# Designing a minibinder against the toxin RelE

How does a small protein grip a surface where greasy side chains sit among charged ones? The helical site considered here, on the bacterial addiction module toxin RelE, sets leucine, methionine and isoleucine beside an arginine and several acidic residues. Covering nonpolar surface is generally favorable, but stripping water from the neighboring charges has a cost.

The target sequence: MMEIFWTMLASQDRKRIREYIAEQNLMAAIELDERIGYSASSLAGQPYKGRNGRVEGTRELVIHPHFVLVYEVDSQWGKVYILRVLHTAQKWP

The starting minibinder, 94 residues long: NEKEENRRRVKRAIKEFAKEAIKQGKSAKYARALASLMKKYLKDVSYKDVKGFGKSLLKGELDKEKAARFLKMVKLSEEQIEEVASAAEEFRKN

Folding the sequences together gives this model.
């Protein structure tokens, strides 16, 4: 359905998250990274299931336990852009 | 440069894995075989990921499936995943 694109910043967020956890608990890092990837992929069929984002024009999909995908839907071109992956306690923008 | 520094740290992490495995009394044969494959396929993986992988291998936490999930996460090809994950399983069993 929709094509999923990862921005450089979102990819860096995801890499940074896994690297921080992997050195301490590899299985937790694997499980979280799989959940992030799966959650992003689910937007291909359900691009609007996240809530309206705190930044106009964005949406937010909660990834339990404590992360949020910030994304944008370009319905004209059938694309979803993953903008950031943030901890829920993080201030953003 | 940062890529070359990461490769250097990866080599060091793999060497430390093999040394620690032998120190713990694990099979030197299987530890060195696994370390060789890690050197071959993980040289461009973040050294932090490689270090975590080595620690989990030493704790006996990684059966073949769990090792494969890690290797998929760090984007090895299916053929590379099978080769390394099989060696990890042999290391765990011996």
């Amino acid at each position: 359905m929709m094509e999923i694109f990862w921005t450089m910043l979102a990819s860096q967020d995801r890499k940074r998250i896994r690297e921080y956890i992997a050195e301490q608990n590899l299985m937790a890092a694997i499980e979280l990274d799989e959940r992030i990837g799966y959650s992003a992929s689910s937007l291909a069929g359900q691009p609007y299931k996240g809530r309206n984002g705190r930044v106009e024009g964005t949406r937010e999909l909660v990834i339990h336990p404590h992360f949020v995908l910030v994304y944008e839907v370009d319905s004209q071109w059938g694309k979803v852009y993953i903008l950031r992956v943030l901890h829920t306690a993080q201030k953003w923008p | 440069n940062e890529k070359e520094e990461n490769r250097r740290r990866v080599k060091r992490a793999i060497k430390e894995f093999a040394k620690e495995a032998i120190k713990q009394g694990k099979s030197a044969k299987y530890a060195r075989a696994l370390a060789s494959l890690m050197k071959k396929y993980l040289k461009d993986v973040s050294y932090k990921d490689v270090k975590g992988f080595g620690k989990s291998l030493l704790k006996g936490e990684l059966d073949k499936e769990k090792a494969a999930r890690f290797l998929k996460m760090v984007k090895l090809s299916e053929e590379q995943i099978e080769e390394v994950a099989s060696a990890a399983e042999e290391f765990r069993k011996n």

Every structure here is a computer model, and every effect on binding is predicted from such models rather than measured.

The binder approaches mainly through helices 3 and 4. Helix 3 faces the target's Arg18, Glu19, Glu23 and Leu26, while helix 4 reaches Arg18, Leu26, Met27, Ile30, Asp33 and Glu34. Each round makes substitutions in the working design, the best so far, and is judged against it.

## Round 1: Lys55→Tyr/Arg69→Tyr

With Lys55→Tyr/Arg69→Tyr, the binder ranks far lower than the starting design. Originally, Lys55 hydrogen-bonds to the backbone of target Glu23, and Arg69 lies against target Ile30 while forming a salt bridge with Glu34. The variant cannot be placed reliably, so its contacts are unknown. Trading flexible cations for rigid rings may suit this acidic surface poorly, though neither substitution can be blamed alone.

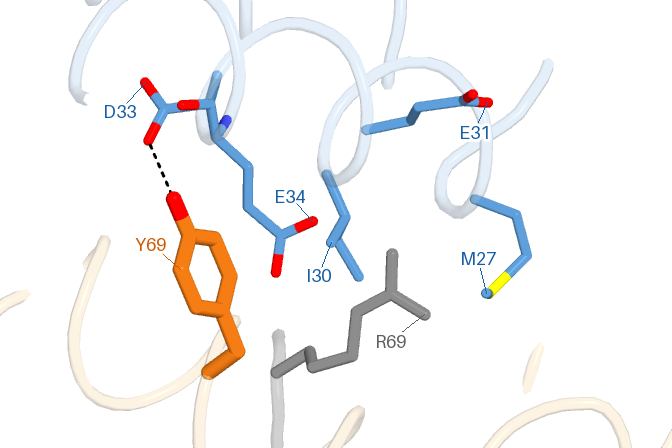
Arg69→Tyr, with the old side chain in gray, the new one in orange, and target residues including Ile30 and Glu34 in blue. Throughout, dashed lines are the polar contacts of just the one model drawn; only those that persist from model to model count as bonds in the text.

## Round 2: Lys43→Leu/Lys48→Ile

Lys43→Leu/Lys48→Ile brings a predicted loss. Loop position 43 makes no lasting target contact with either side chain, and Ile48 rests against target Glu19 as the lysine does. Elsewhere, binder Lys51 loses its packing against target Glu23, and binder Ser56 parts from target Leu26. Those shifts may contribute, but cannot be traced to one substitution.

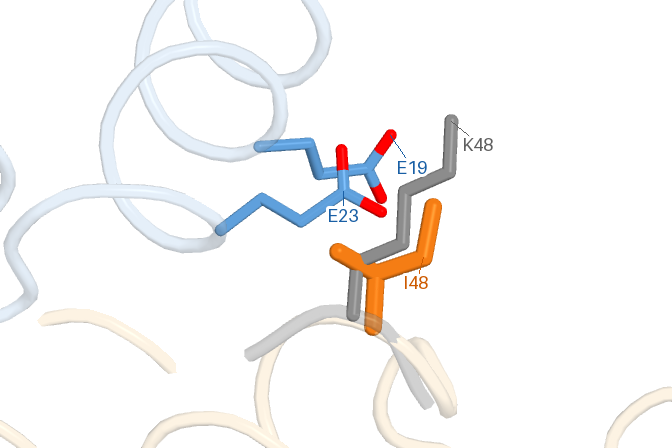
Lys48→Ile beside target Glu19 and Glu23.

## Round 3: Asn1→Ser/Lys75→Glu

The Asn1→Ser/Lys75→Glu variant ranks higher and becomes the working design. Neither loop position touches the target consistently, before or after. The backbone of binder Met73 does gain a hydrogen bond to target Arg18, so the effect may be indirect, but the contacts leave its origin unclear.

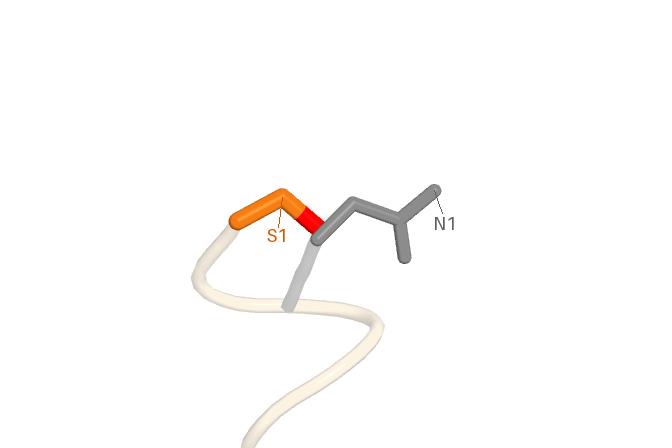
Asn1→Ser, with no target residue close enough to draw.

## Round 4: Lys48→Thr/Lys66→Leu

A large predicted loss follows Lys48→Thr/Lys66→Leu. Both positions keep their target partners, Glu19 for residue 48 and Met27 for residue 66 on helix 4. Binder Lys51, however, loses its packing and its salt bridge with target Glu23. That separation, along with the removal of positive charge near an acidic site, is a plausible cause.

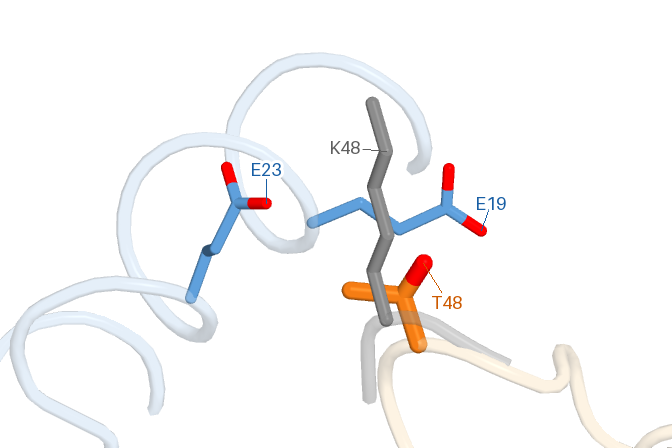
Lys48→Thr with target Glu19 and Glu23.

## Round 5: Lys51→Arg/Met73→Tyr

By the model, Lys51→Arg/Met73→Tyr makes the design much less likely to bind. In the working design, Lys51 pairs with target Glu23, and Met73 nestles among target Arg18, Ile30 and Asp33. No dependable arrangement of the variant complex emerges. Arginine preserves the charge, whereas tyrosine replaces a pliable chain with a broad ring, so position 73 is the likelier suspect, although this round cannot separate them.

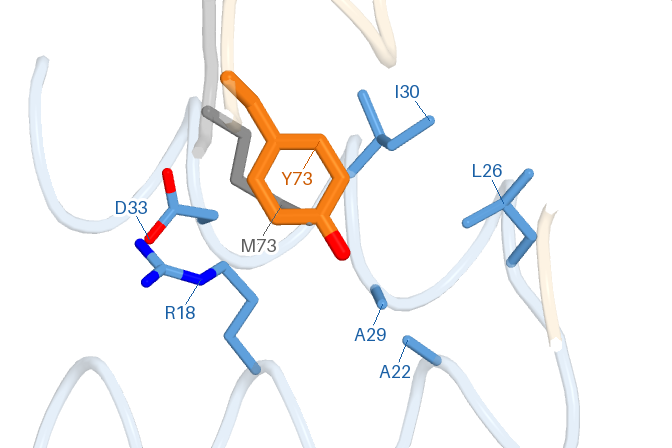
Met73→Tyr among target residues including Arg18, Ile30 and Asp33.

## Round 6: Lys48→Ile/Gly52→Ala

Lys48→Ile/Gly52→Ala yields a predicted gain, and both helix 3 substitutions are carried forward. Ile48 lies against target Glu23 as well as Glu19. Where Gly52 only grazes target Ala22, Glu23 and Leu26, alanine settles against Ala22. The gain comes even though binder Lys51 gives up its packing and salt bridge with Glu23, and binder Ser56 its contact with Leu26.

Alanine's methyl group may fill a small gap, and alanine also favors a helix more than glycine does. Since Ile48 accompanies a loss in round 2, Ala52 is an attractive explanation, but it is not tested alone.

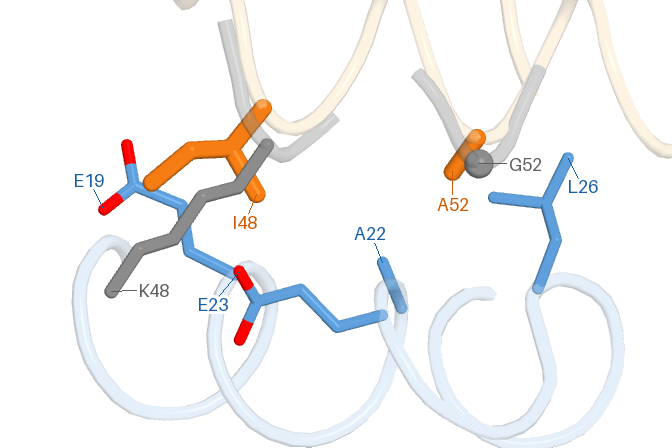
Lys48→Ile/Gly52→Ala facing target Glu19, Ala22, Glu23 and Leu26.

## Round 7: Glu90→Ala

Glu90→Ala leaves the ranking essentially unchanged. Neither side chain at this helix 5 position engages the target steadily, which fits the lack of effect. The working design keeps Glu90.

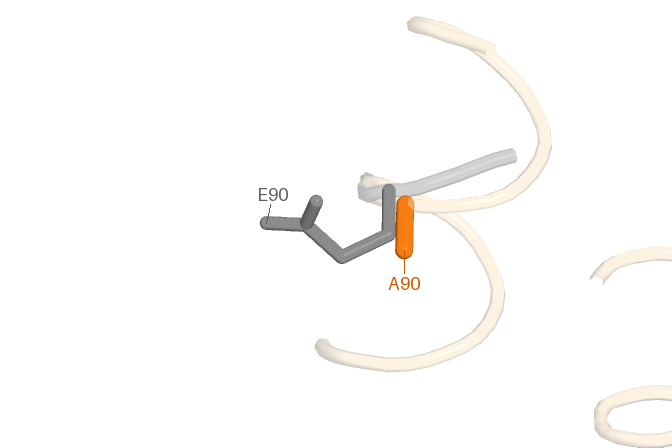
Glu90→Ala, with no target residue within drawing distance.

## Round 8: Arg69→Ser/Phe70→Val

The design carrying Arg69→Ser/Phe70→Val ranks far lower. Beforehand, Arg69 touches target Ile30 and pairs with Glu34, while Phe70 covers target Leu26 and Ile30. Afterward, the binder's placement is too uncertain to describe contacts. Shortening these neighbors on helix 4 probably removes both a charge pair and nonpolar coverage, in unknown proportions.

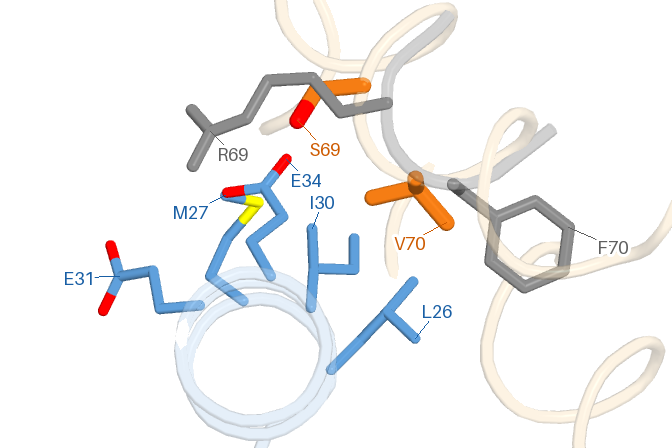
Arg69→Ser/Phe70→Val, with the variant overlaid on the earlier design's pose, near target residues including Leu26, Ile30 and Glu34.

## Round 9: Phe70→Ala

On its own, Phe70→Ala produces a predicted loss. Alanine still reaches target Ile30 but no longer spans across to Leu26. Binder Leu62 picks up contact with that leucine, apparently without making up the difference. This single substitution suggests that the ring earns its place by bridging the target's nonpolar side chains, one helical turn apart.

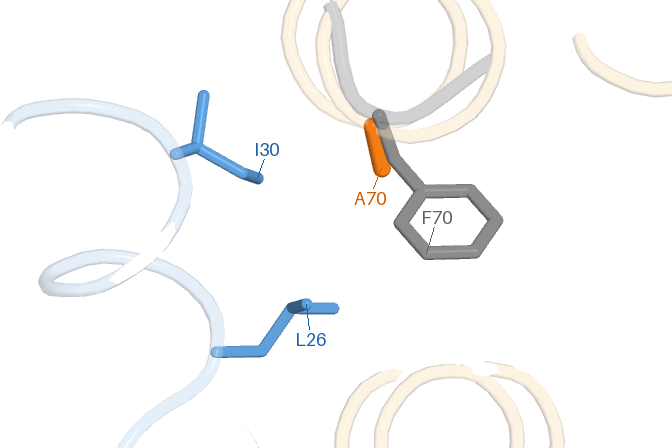
Phe70→Ala opposite target Leu26 and Ile30.

## Round 10: Asp49→Leu

Asp49→Leu makes the design more likely to bind, by the model, and joins the working design. The aspartate on helix 3 forms a salt bridge with target Arg18, but also sits near the negative charge of target Glu19. Leucine fits against both residues.

An exposed salt bridge often contributes little, because water already accommodates both charges well. Leucine probably relieves the repulsion while using the nonpolar carbon stems of arginine and glutamate as a packing surface.

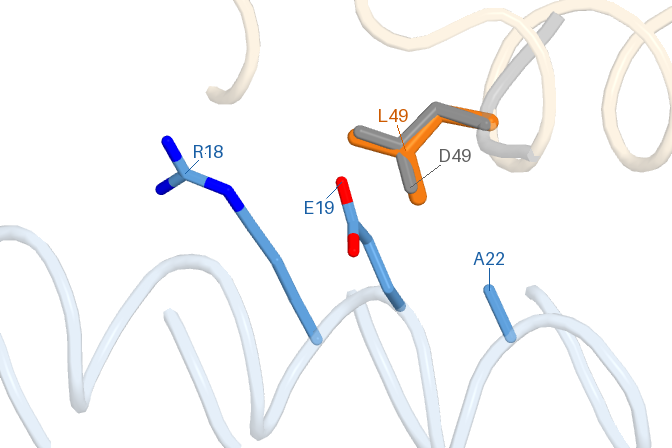
Asp49→Leu beside target Arg18, Glu19 and Ala22.

## Round 11: Leu49→Phe/Met73→Val

For Leu49→Phe/Met73→Val, the predicted loss is large. Phe49 keeps contact with target Arg18 but leaves Glu19 for Ala22 and Leu26. Val73 still touches target Ile30 and Asp33, yet falls short of Arg18. The ring may be too bulky, or the short, branched valine may serve both interface and helix poorly; either or both could be responsible.

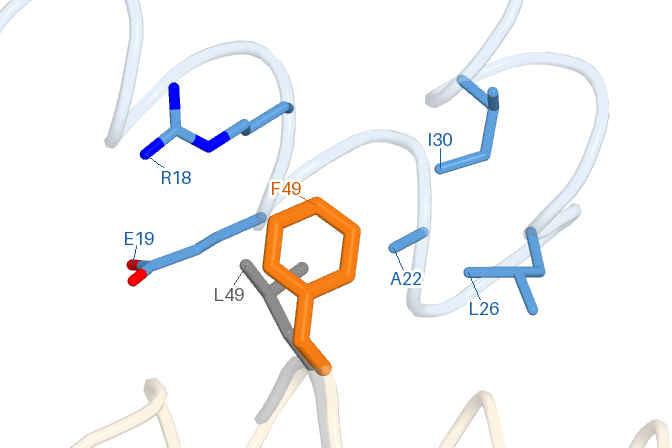
Leu49→Phe with target Arg18, Glu19, Ala22, Leu26 and Ile30.

## Round 12: Ala52→Leu/Phe53→Trp

Ala52→Leu/Phe53→Trp ranks lower. In the working design, Ala52 now touches target Ala22 and Leu26; leucine meets Ala22 and Glu23 instead. Trp53, like the phenylalanine, rests against target Leu26. Binder Ile48 loses its hold on target Glu19, while binder Glu75 gains a salt bridge with target Arg18. The extra bulk may be nudging helix 3 out of its close fit.

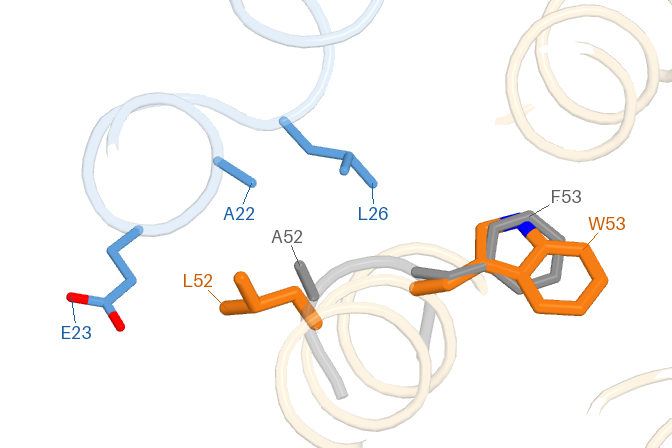
Ala52→Leu/Phe53→Trp facing target Ala22, Glu23 and Leu26.

## Round 13: Leu49→His/Met73→Tyr

After Leu49→His/Met73→Tyr, the design is far less likely to bind, by the model. The more polar His49 retains contact with target Glu19 but loses Arg18. Tyr73 has the same target neighbors as methionine, namely Arg18, Ile30 and Asp33, so the contacts reveal no fault there. Tyrosine also accompanies the large loss in round 5, which casts suspicion on its shape without isolating it.

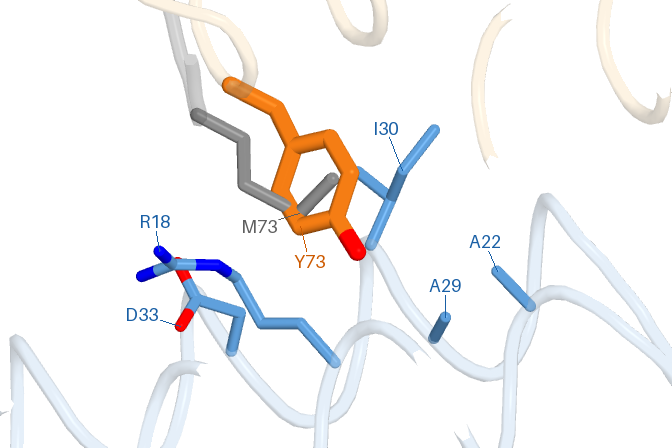
Met73→Tyr with target Arg18, Ala22, Ala29, Ile30 and Asp33.

## Round 14: Ser36→Ala/Lys39→Leu

Ser36→Ala/Lys39→Leu gives no appreciable predicted change and is not kept. Both positions lie on helix 2, with no persistent target contact in either version, so the added nonpolar character seems to offer the interface nothing.

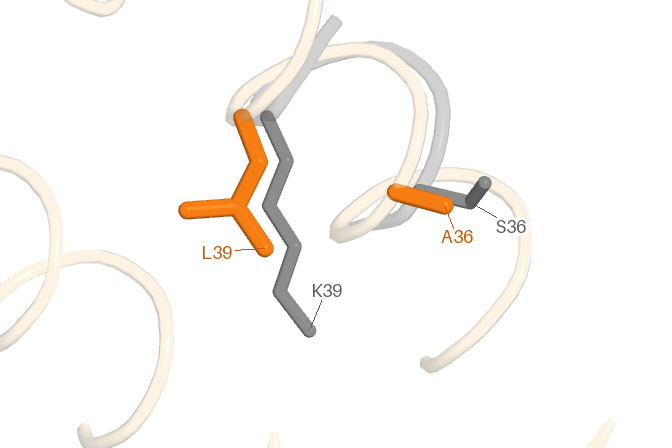
Ser36→Ala/Lys39→Leu, with no target residue near enough to show.

## Round 15: Arg32→Glu/Ile48→Lys

The Arg32→Glu/Ile48→Lys variant ranks about level with the working design, which stays as it is. Position 32 on helix 2 has no steady target partner with either charge. The restored Lys48 only brushes target Glu19, whereas isoleucine lies against Glu19 and Glu23. Unless the substitutions offset each other, the isoleucine's packing appears dispensable in this setting.

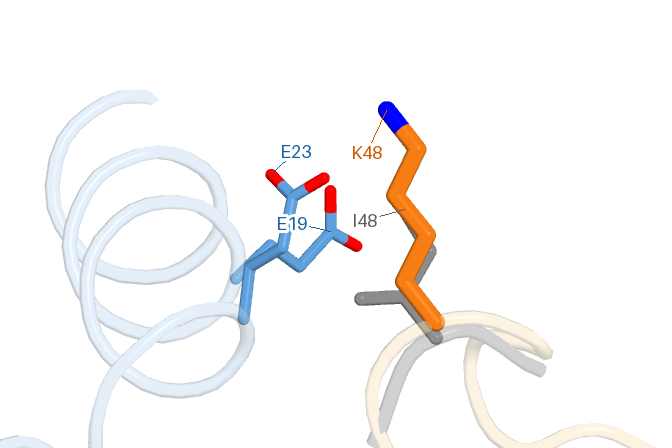
Ile48→Lys near target Glu19 and Glu23.

## Round 16: Phe53→Met

Phe53→Met is about as likely to bind as the working design, by the model, and is not adopted. Phenylalanine on helix 3 sits against target Leu26, which methionine scarcely reaches. Perhaps binder Ala52 and Phe70 already cover that leucine well enough.

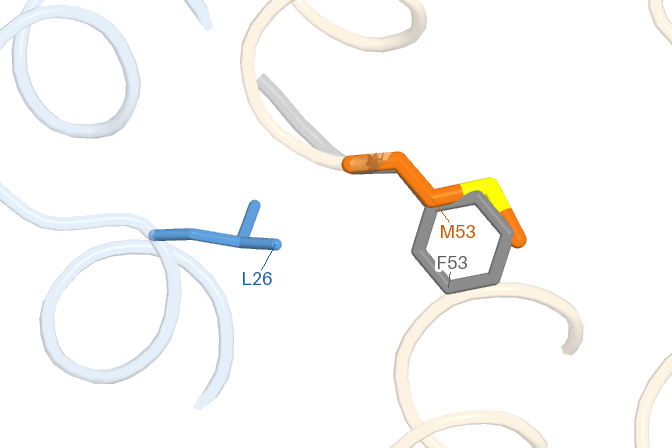
Phe53→Met beside target Leu26.

## The resulting design

The overall best is the working design from round 10, carrying Asn1→Ser/Lys48→Ile/Asp49→Leu/Gly52→Ala/Lys75→Glu. It ranks far higher than the start, and its interface is predicted with confidence.

Its sequence: SEKEENRRRVKRAIKEFAKEAIKQGKSAKYARALASLMKKYLKDVSYILVKAFGKSLLKGELDKEKAARFLKMVELSEEQIEEVASAAEEFRKN

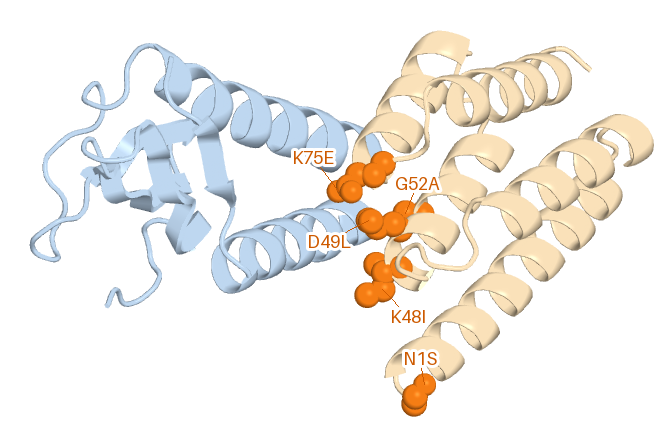
The whole final complex, with the target in pale blue, the binder in pale orange, and side chains that differ from the start as orange spheres.

## What RelE wants from a binder

The predictions favor closely fitted nonpolar side chains on binder helices 3 and 4. The clearest evidence comes from single substitutions: leucine outranks aspartate at position 49, against target Arg18 and Glu19, and phenylalanine outranks alanine at position 70, across target Leu26 and Ile30. Paired substitutions suggest, less firmly, a small alanine at position 52 opposite target Ala22, and a flexible methionine at position 73 among target Arg18, Ile30 and Asp33.

Polar binder residues complete the modelled interface. Ser46 hydrogen-bonds to target Glu19, Lys66 lies against target Met27, and Arg69 pairs with target Glu34, though none is tested individually. Binder positions 48 and 53 appear more tolerant, and the changes tried on helices 2 and 5 make little difference.

The predictions argue against an acid at binder position 49 and against shrinking Phe70. With the caution owed to paired changes, they also discourage rings at 49, added bulk at 52 and 53 together, and replacing Arg69 or Met73. Even on this charged surface, they can favor a nonpolar side chain of suitable size over a salt bridge that brings like charges together.